Swapping side chains on a minibinder for an EthD family reductase

The target was an EthD family reductase from Halioglobus maricola, or possibly a single domain of that protein, and its partner was a 93-residue minibinder.

Target sequence: MLGEHIVIKLVYCIAKRDDVDLADFYRIWLEEHGPLVKSLASDLQAVKYVQSHTILPQVNQMFKGARDGLGDPFEGITEVWWESEEDLTQALQTPEGLRAAARLVEDESRIIDFAKSRVFMTEEHTIF

Starting binder: SLEEELTELLNKLKDRVPGANSVEVLPPSKDEYVIRVKSDEDTIDYFIDDKGEPVGKVSENKKTGEMKPLLLSKEDKEILKEIGKVLVAIEKQ

The site was helical. Along its main stretch, the target's nonpolar Leu98, Ala101, Ala102 and Val105 were interspersed with the charged Arg99, Arg103 and Glu106, and the binder faced it mostly with strands and loops. Every structure and every effect on binding described here came from computation, not from experiment. In each round, a script made one or more swaps in the best design so far.

Round 1. L71K replaced the binder's Leu71, a loop residue that rested against the target's Val105 and Glu106. In silico, the variant's affinity fell far below that of the starting design. No reliable pose emerged, so its contacts could not be read. Lysine might have paired with Glu106, but leucine's compact, nonpolar fit against Val105 was probably worth more.

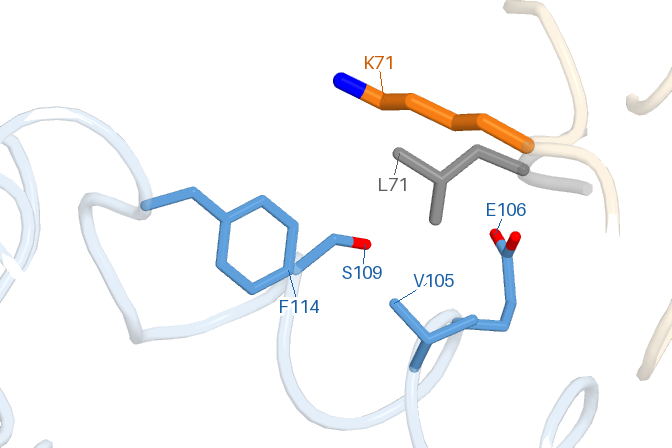
L71K laid onto the earlier design's pose near Val105, Glu106, Ser109 and Phe114, with the old side chain in gray, the new one in orange and target residues in blue. Only one of the repeated predictions is pictured each time, with dashes for its possible hydrogen bonds; a bond that most other predictions lack is treated as absent in the text.

Round 2. K68A trimmed a lysine on the binder's fifth strand that only grazed the target's Leu98, while L71E put an acid in place of the leucine lying on Val105 and Glu106. The pair amounted to a large downgrade in predicted binding. The complex could not be modelled with confidence. A carboxylate would be poorly suited to both a valine and another glutamate, although the effects of the two swaps could not be separated.

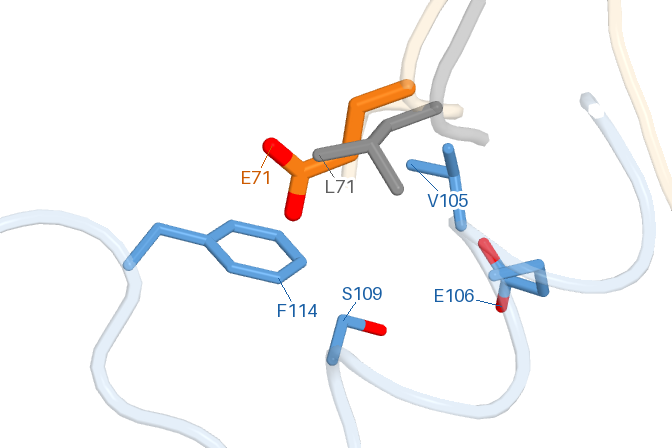
L71E with the target's Val105, Glu106, Ser109 and Phe114.

Round 3. L71F offered the target's Val105 and Glu106 an aromatic ring in place of the same binder leucine. It made modelled binding much weaker, and the pose was again uncertain. Since phenylalanine is also hydrophobic, I inferred that size and shape mattered here too: a broad, flat ring may not settle where a branched aliphatic chain did.

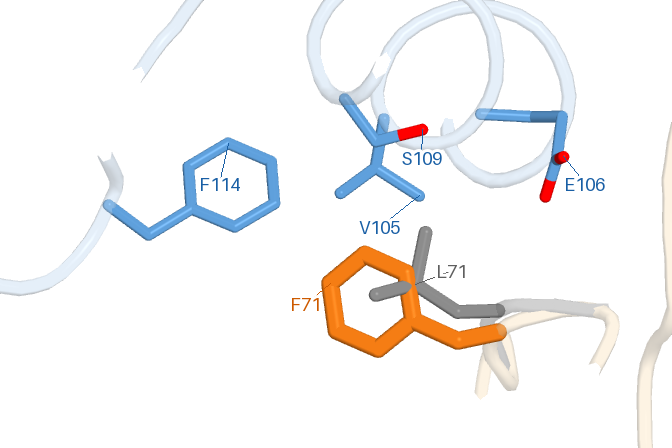
L71F overlaid on the earlier design's pose, beside the target's Val105, Glu106, Ser109 and Phe114.

Round 4. K77G removed the side chain of Lys77, on the binder's second helix, which had formed a salt bridge with the target's Glu106. With glycine there, predicted affinity fell. There was no trustworthy pose to inspect, but glycine cannot supply that charge pair and also tends to loosen helices, so either could have contributed.

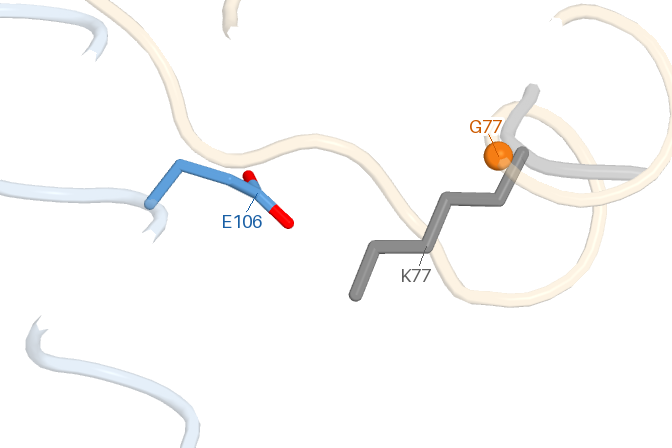
K77G and the target's Glu106.

Round 5. M67Y changed a methionine on the binder's fifth strand that leaned on the target's Leu98. The swap undermined the computed interaction and left the binder's placement in doubt. Methionine can bend around a neighboring leucine, which a rigid tyrosine ring was perhaps unable to do.

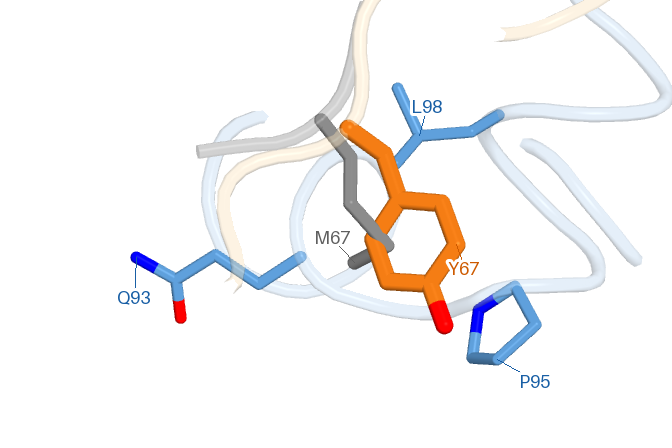
M67Y with the target's Gln93, Pro95 and Leu98.

Round 6. V55N exchanged a valine on the binder's fourth strand, packed against the target's Arg103, for a polar residue of similar size. Introduced into the binder, it severely compromised predicted affinity. No dependable complex was obtained. Arginine has a hydrocarbon stem that valine can cover, and valine suits a strand much better than asparagine does, so both packing and the local fold may have suffered.

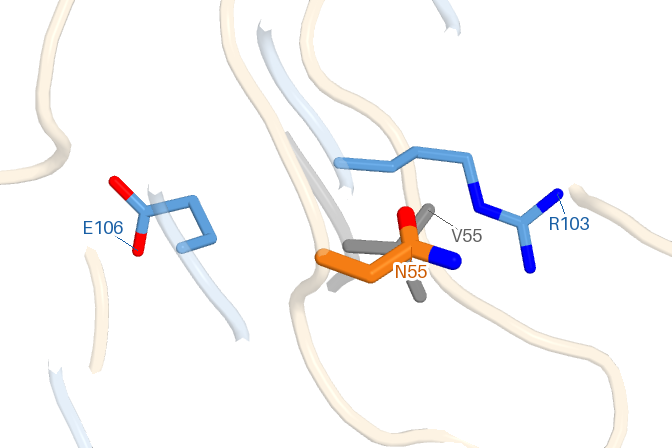
V55N with the target's Arg103 and Glu106.

Round 7. V58L lengthened a valine on the binder's fourth strand that touched the target's Leu98, and D76S replaced an aspartate on the second helix that had no consistent contact with the target. In silico, affinity improved over the starting design, and this variant became the best design so far. Leu58 still met Leu98, Ser76 made no steady contact, and the binder's Leu71 lost its packing on Glu106. Leucine may have filled the space beside Leu98 more fully, but neither swap was tested alone, so the credit could not be assigned.

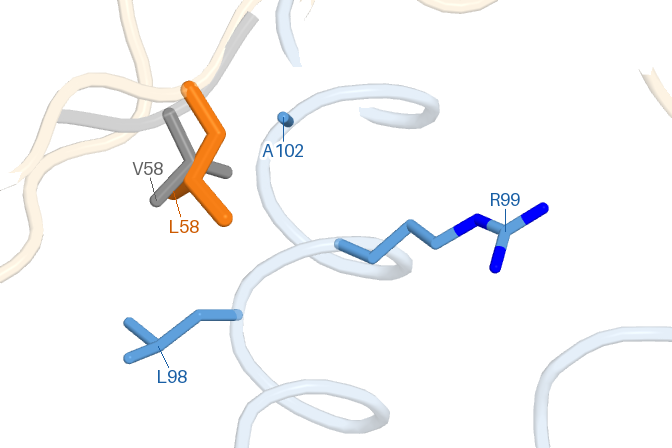
V58L with the target's Leu98, Arg99 and Ala102.

Round 8. G56Y added a ring at a glycine on the binder's fourth strand that just brushed the target's Ala102 and Glu106. It came with M67Y, at the methionine touching Leu98. Together they were a major downgrade to predicted binding, and no convincing pose was found. A glycine so near the target helix may leave no room for tyrosine, though M67Y had already been unfavorable by itself.

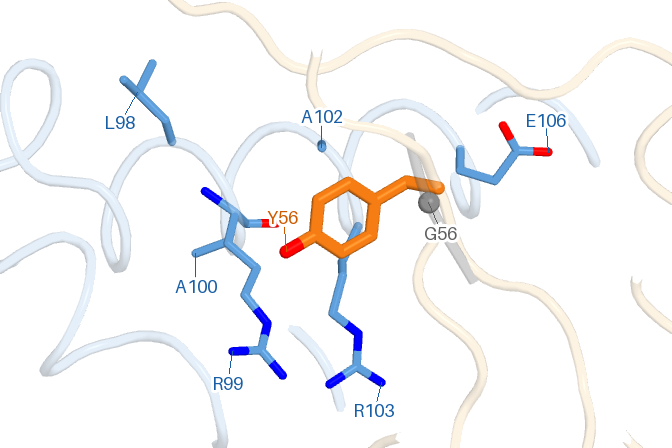
G56Y laid onto the earlier design's pose, with the target's Leu98, Arg99, Ala100, Ala102, Arg103 and Glu106.

Round 9. E32D shortened a binder loop glutamate that, by this stage, packed against the target's Arg99 and formed salt bridges with Arg99 and Arg103. It made computed binding stronger and was carried forward. Asp32 kept the salt bridges, though the packing on Arg99 was absent from this model. No new contact explained the gain; possibly the shorter acid had less flexibility to give up on meeting the arginines.

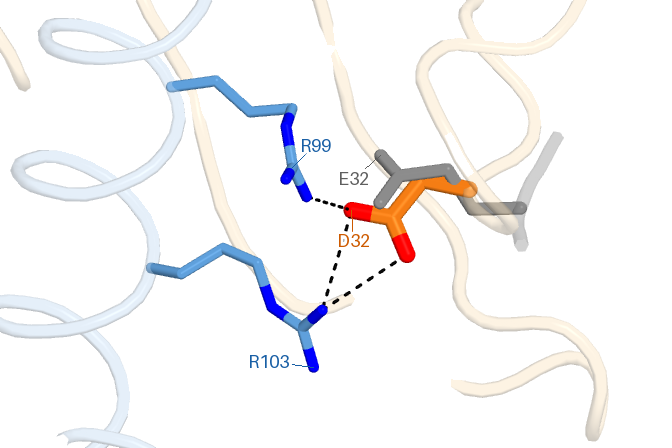
E32D with the target's Arg99 and Arg103.

Round 10. L70I moved the branch point of a binder loop leucine that made only glancing contact with the target's Glu106. With isoleucine in place, predicted affinity held about level, and the swap was not kept. Ile70 was just as peripheral, so an isomer probably presented much the same surface to the target.

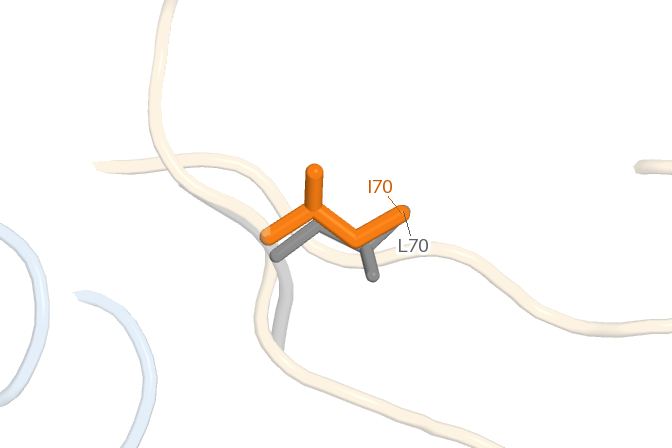
L70I, with no target residue close enough to be drawn.

Round 11. L58M altered the binder leucine touching the target's Leu98, and L71Y altered the one that now lay against Val105 and Phe114. The combination badly undermined the modelled interaction, leaving no pose I could trust. Tyrosine may have fitted as poorly as phenylalanine at position 71, but this round could not apportion the loss between the swaps.

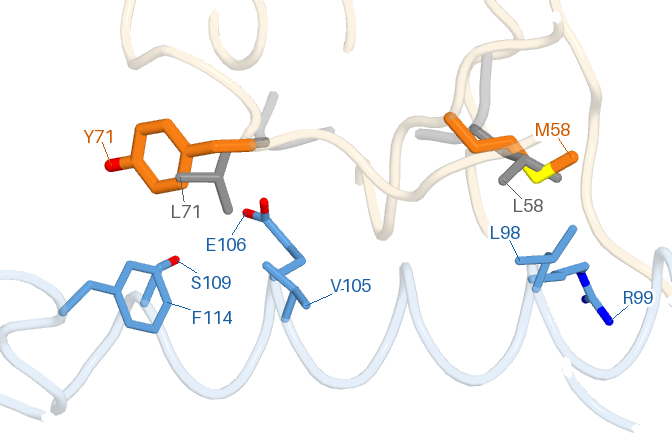
L71Y and L58M with the target's Leu98, Arg99, Val105, Glu106, Ser109 and Phe114.

Round 12. L70V put a smaller side chain at the binder loop position that skimmed the target's Glu106. It improved predicted affinity, giving a new best design so far. Val70 itself still hardly reached Glu106, but the binder's Leu58 gained packing on Ala102. The effect was probably indirect. As isoleucine, which is also beta-branched, had been neutral, valine's smaller size may have let the binder settle closer.

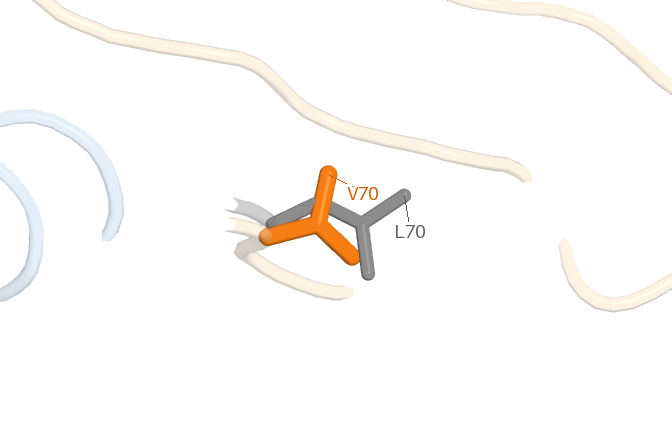
L70V, with no target residue near enough to appear.

Round 13. L58M, alone this time, replaced the binder leucine that now spanned the target's Leu98 and Ala102. In silico, affinity declined sharply relative to the best design so far. Met58 kept Leu98 but lost Ala102. Leucine's forked tip seemed to offer both the reach and the breadth for this patch, where valine was shorter and methionine unbranched. This swap could also have accounted for much of the loss in round 11.

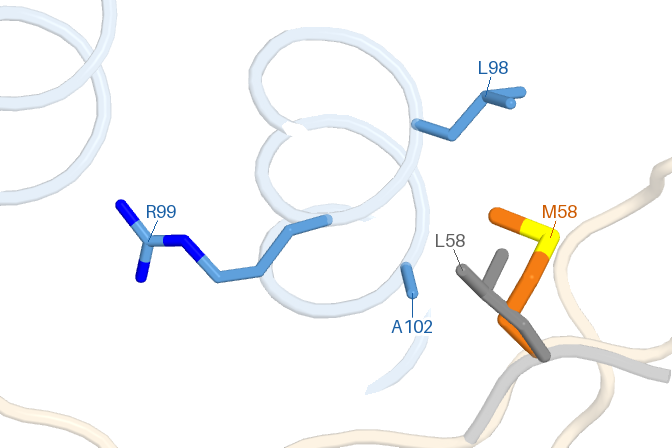
L58M with the target's Leu98, Arg99 and Ala102.

Round 14. F47W enlarged a ring on the binder's third strand that lay on the target's Arg99 and Ala102. L72I changed a loop leucine that packed on Glu106 and hydrogen-bonded to it through the backbone. The pair was a steep downgrade in expected binding. Ile72 preserved those interactions, but Trp47 touched only Arg99. Elsewhere in the binder, Leu58 lost Ala102, and Asp32 lost its salt bridge to Arg103 and the packing it had regained on Arg99. That pattern suggested the bigger ring was displacing its neighbors, without clearing L72I.

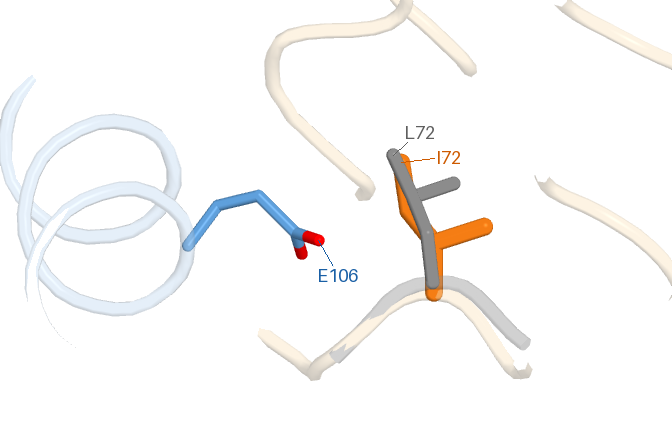
L72I and the target's Glu106.

Round 15. F47W was then made by itself, at the phenylalanine covering the target's Arg99 and Ala102. It made predicted binding far weaker. Trp47 again missed Ala102, while the binder's Asp32 lost its packing on Arg99 and Leu71 lost a contact it had picked up with Ser109. Tryptophan alone was thus enough for a large loss, probably because it was too bulky to sit close against the helix.

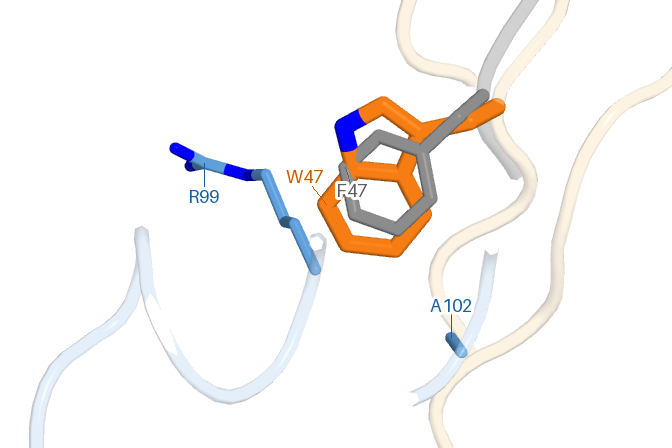
F47W with the target's Arg99 and Ala102.

Round 16. S29E placed an acid at a binder loop serine that by now scarcely touched the target's Arg99, and F47W again replaced the ring on Arg99 and Ala102. With both in the binder, computed affinity dropped a long way. Glu29 did form a salt bridge with Arg99, but Trp47 and Leu58 both lacked Ala102, and the packing of Asp32 on Arg99 and of Leu71 on Ser109 disappeared. The added charge pair apparently could not make up for the poorer fit.

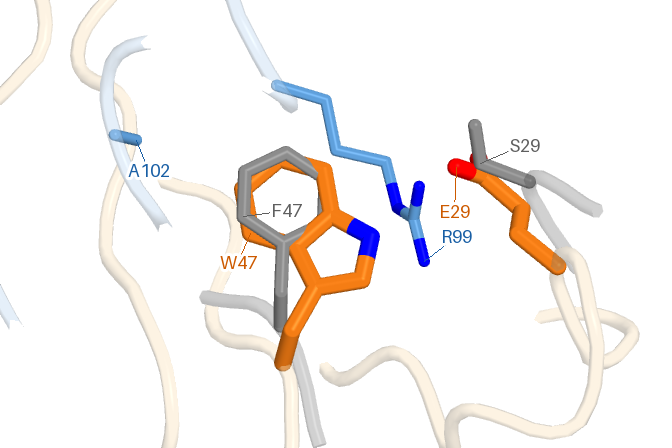
F47W and S29E with the target's Arg99 and Ala102.

Round 17. D32L removed the charge from the binder aspartate that packed on the target's Arg99 and paired with Arg99 and Arg103. The swap weakened the predicted interaction. Leu32 lay against Arg103 but could form no salt bridges, and a nonpolar contact was probably a poor substitute beside these positive charges.

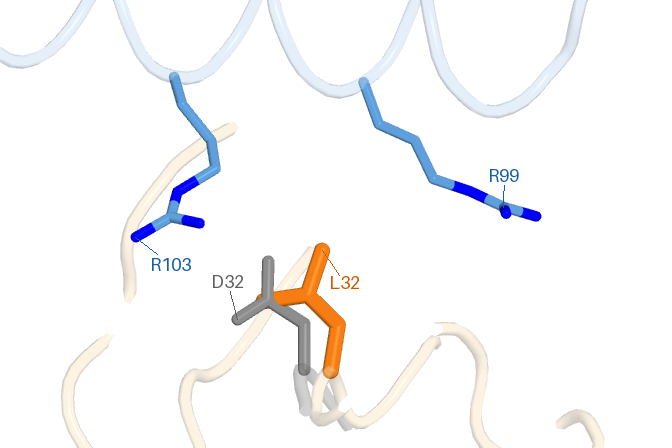
D32L with the target's Arg99 and Arg103.

The best design overall came from round 12 and carried E32D, V58L, L70V and D76S. Its predicted binding was far better than that of the start, and its interface was modelled with confidence.

Final binder: SLEEELTELLNKLKDRVPGANSVEVLPPSKDDYVIRVKSDEDTIDYFIDDKGEPVGKLSENKKTGEMKPVLLSKESKEILKEIGKVLVAIEKQ

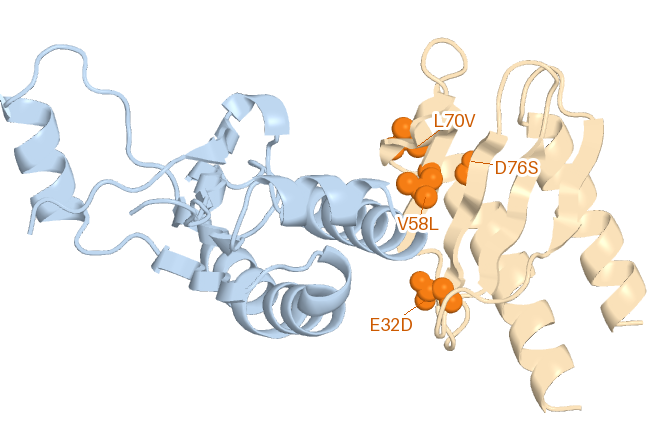
The whole final complex, with the target in pale blue, the binder in pale orange and the side chains that differ from the start as orange spheres.

For this target, the predictions favored closely fitted nonpolar side chains along the helix. The binder's Phe47 covered the target's Arg99 and Ala102, Leu58 covered Leu98 and Ala102, Met67 met Leu98, and Val55 met Arg103. Leu71 lay across Val105, Glu106, Ser109 and Phe114 and tolerated none of the replacements tried. Pro69, on Ala101 and Ala102, was never varied, and the small valine did best at the peripheral position 70.

Around that core, the models favored complementary charges: a short acid at binder position 32 for the target's Arg99 and Arg103, and Lys77 for Glu106, which also took a backbone hydrogen bond from Leu72. The binder's untested Lys30 paired with Asp43, though it sat near the like charge of Arg99. The predictions argued against added aromatic bulk at 47, 67 and 71 (and possibly 56), charge at 71, asparagine at 55, methionine at 58, and giving up the salt bridges at 32 or 77.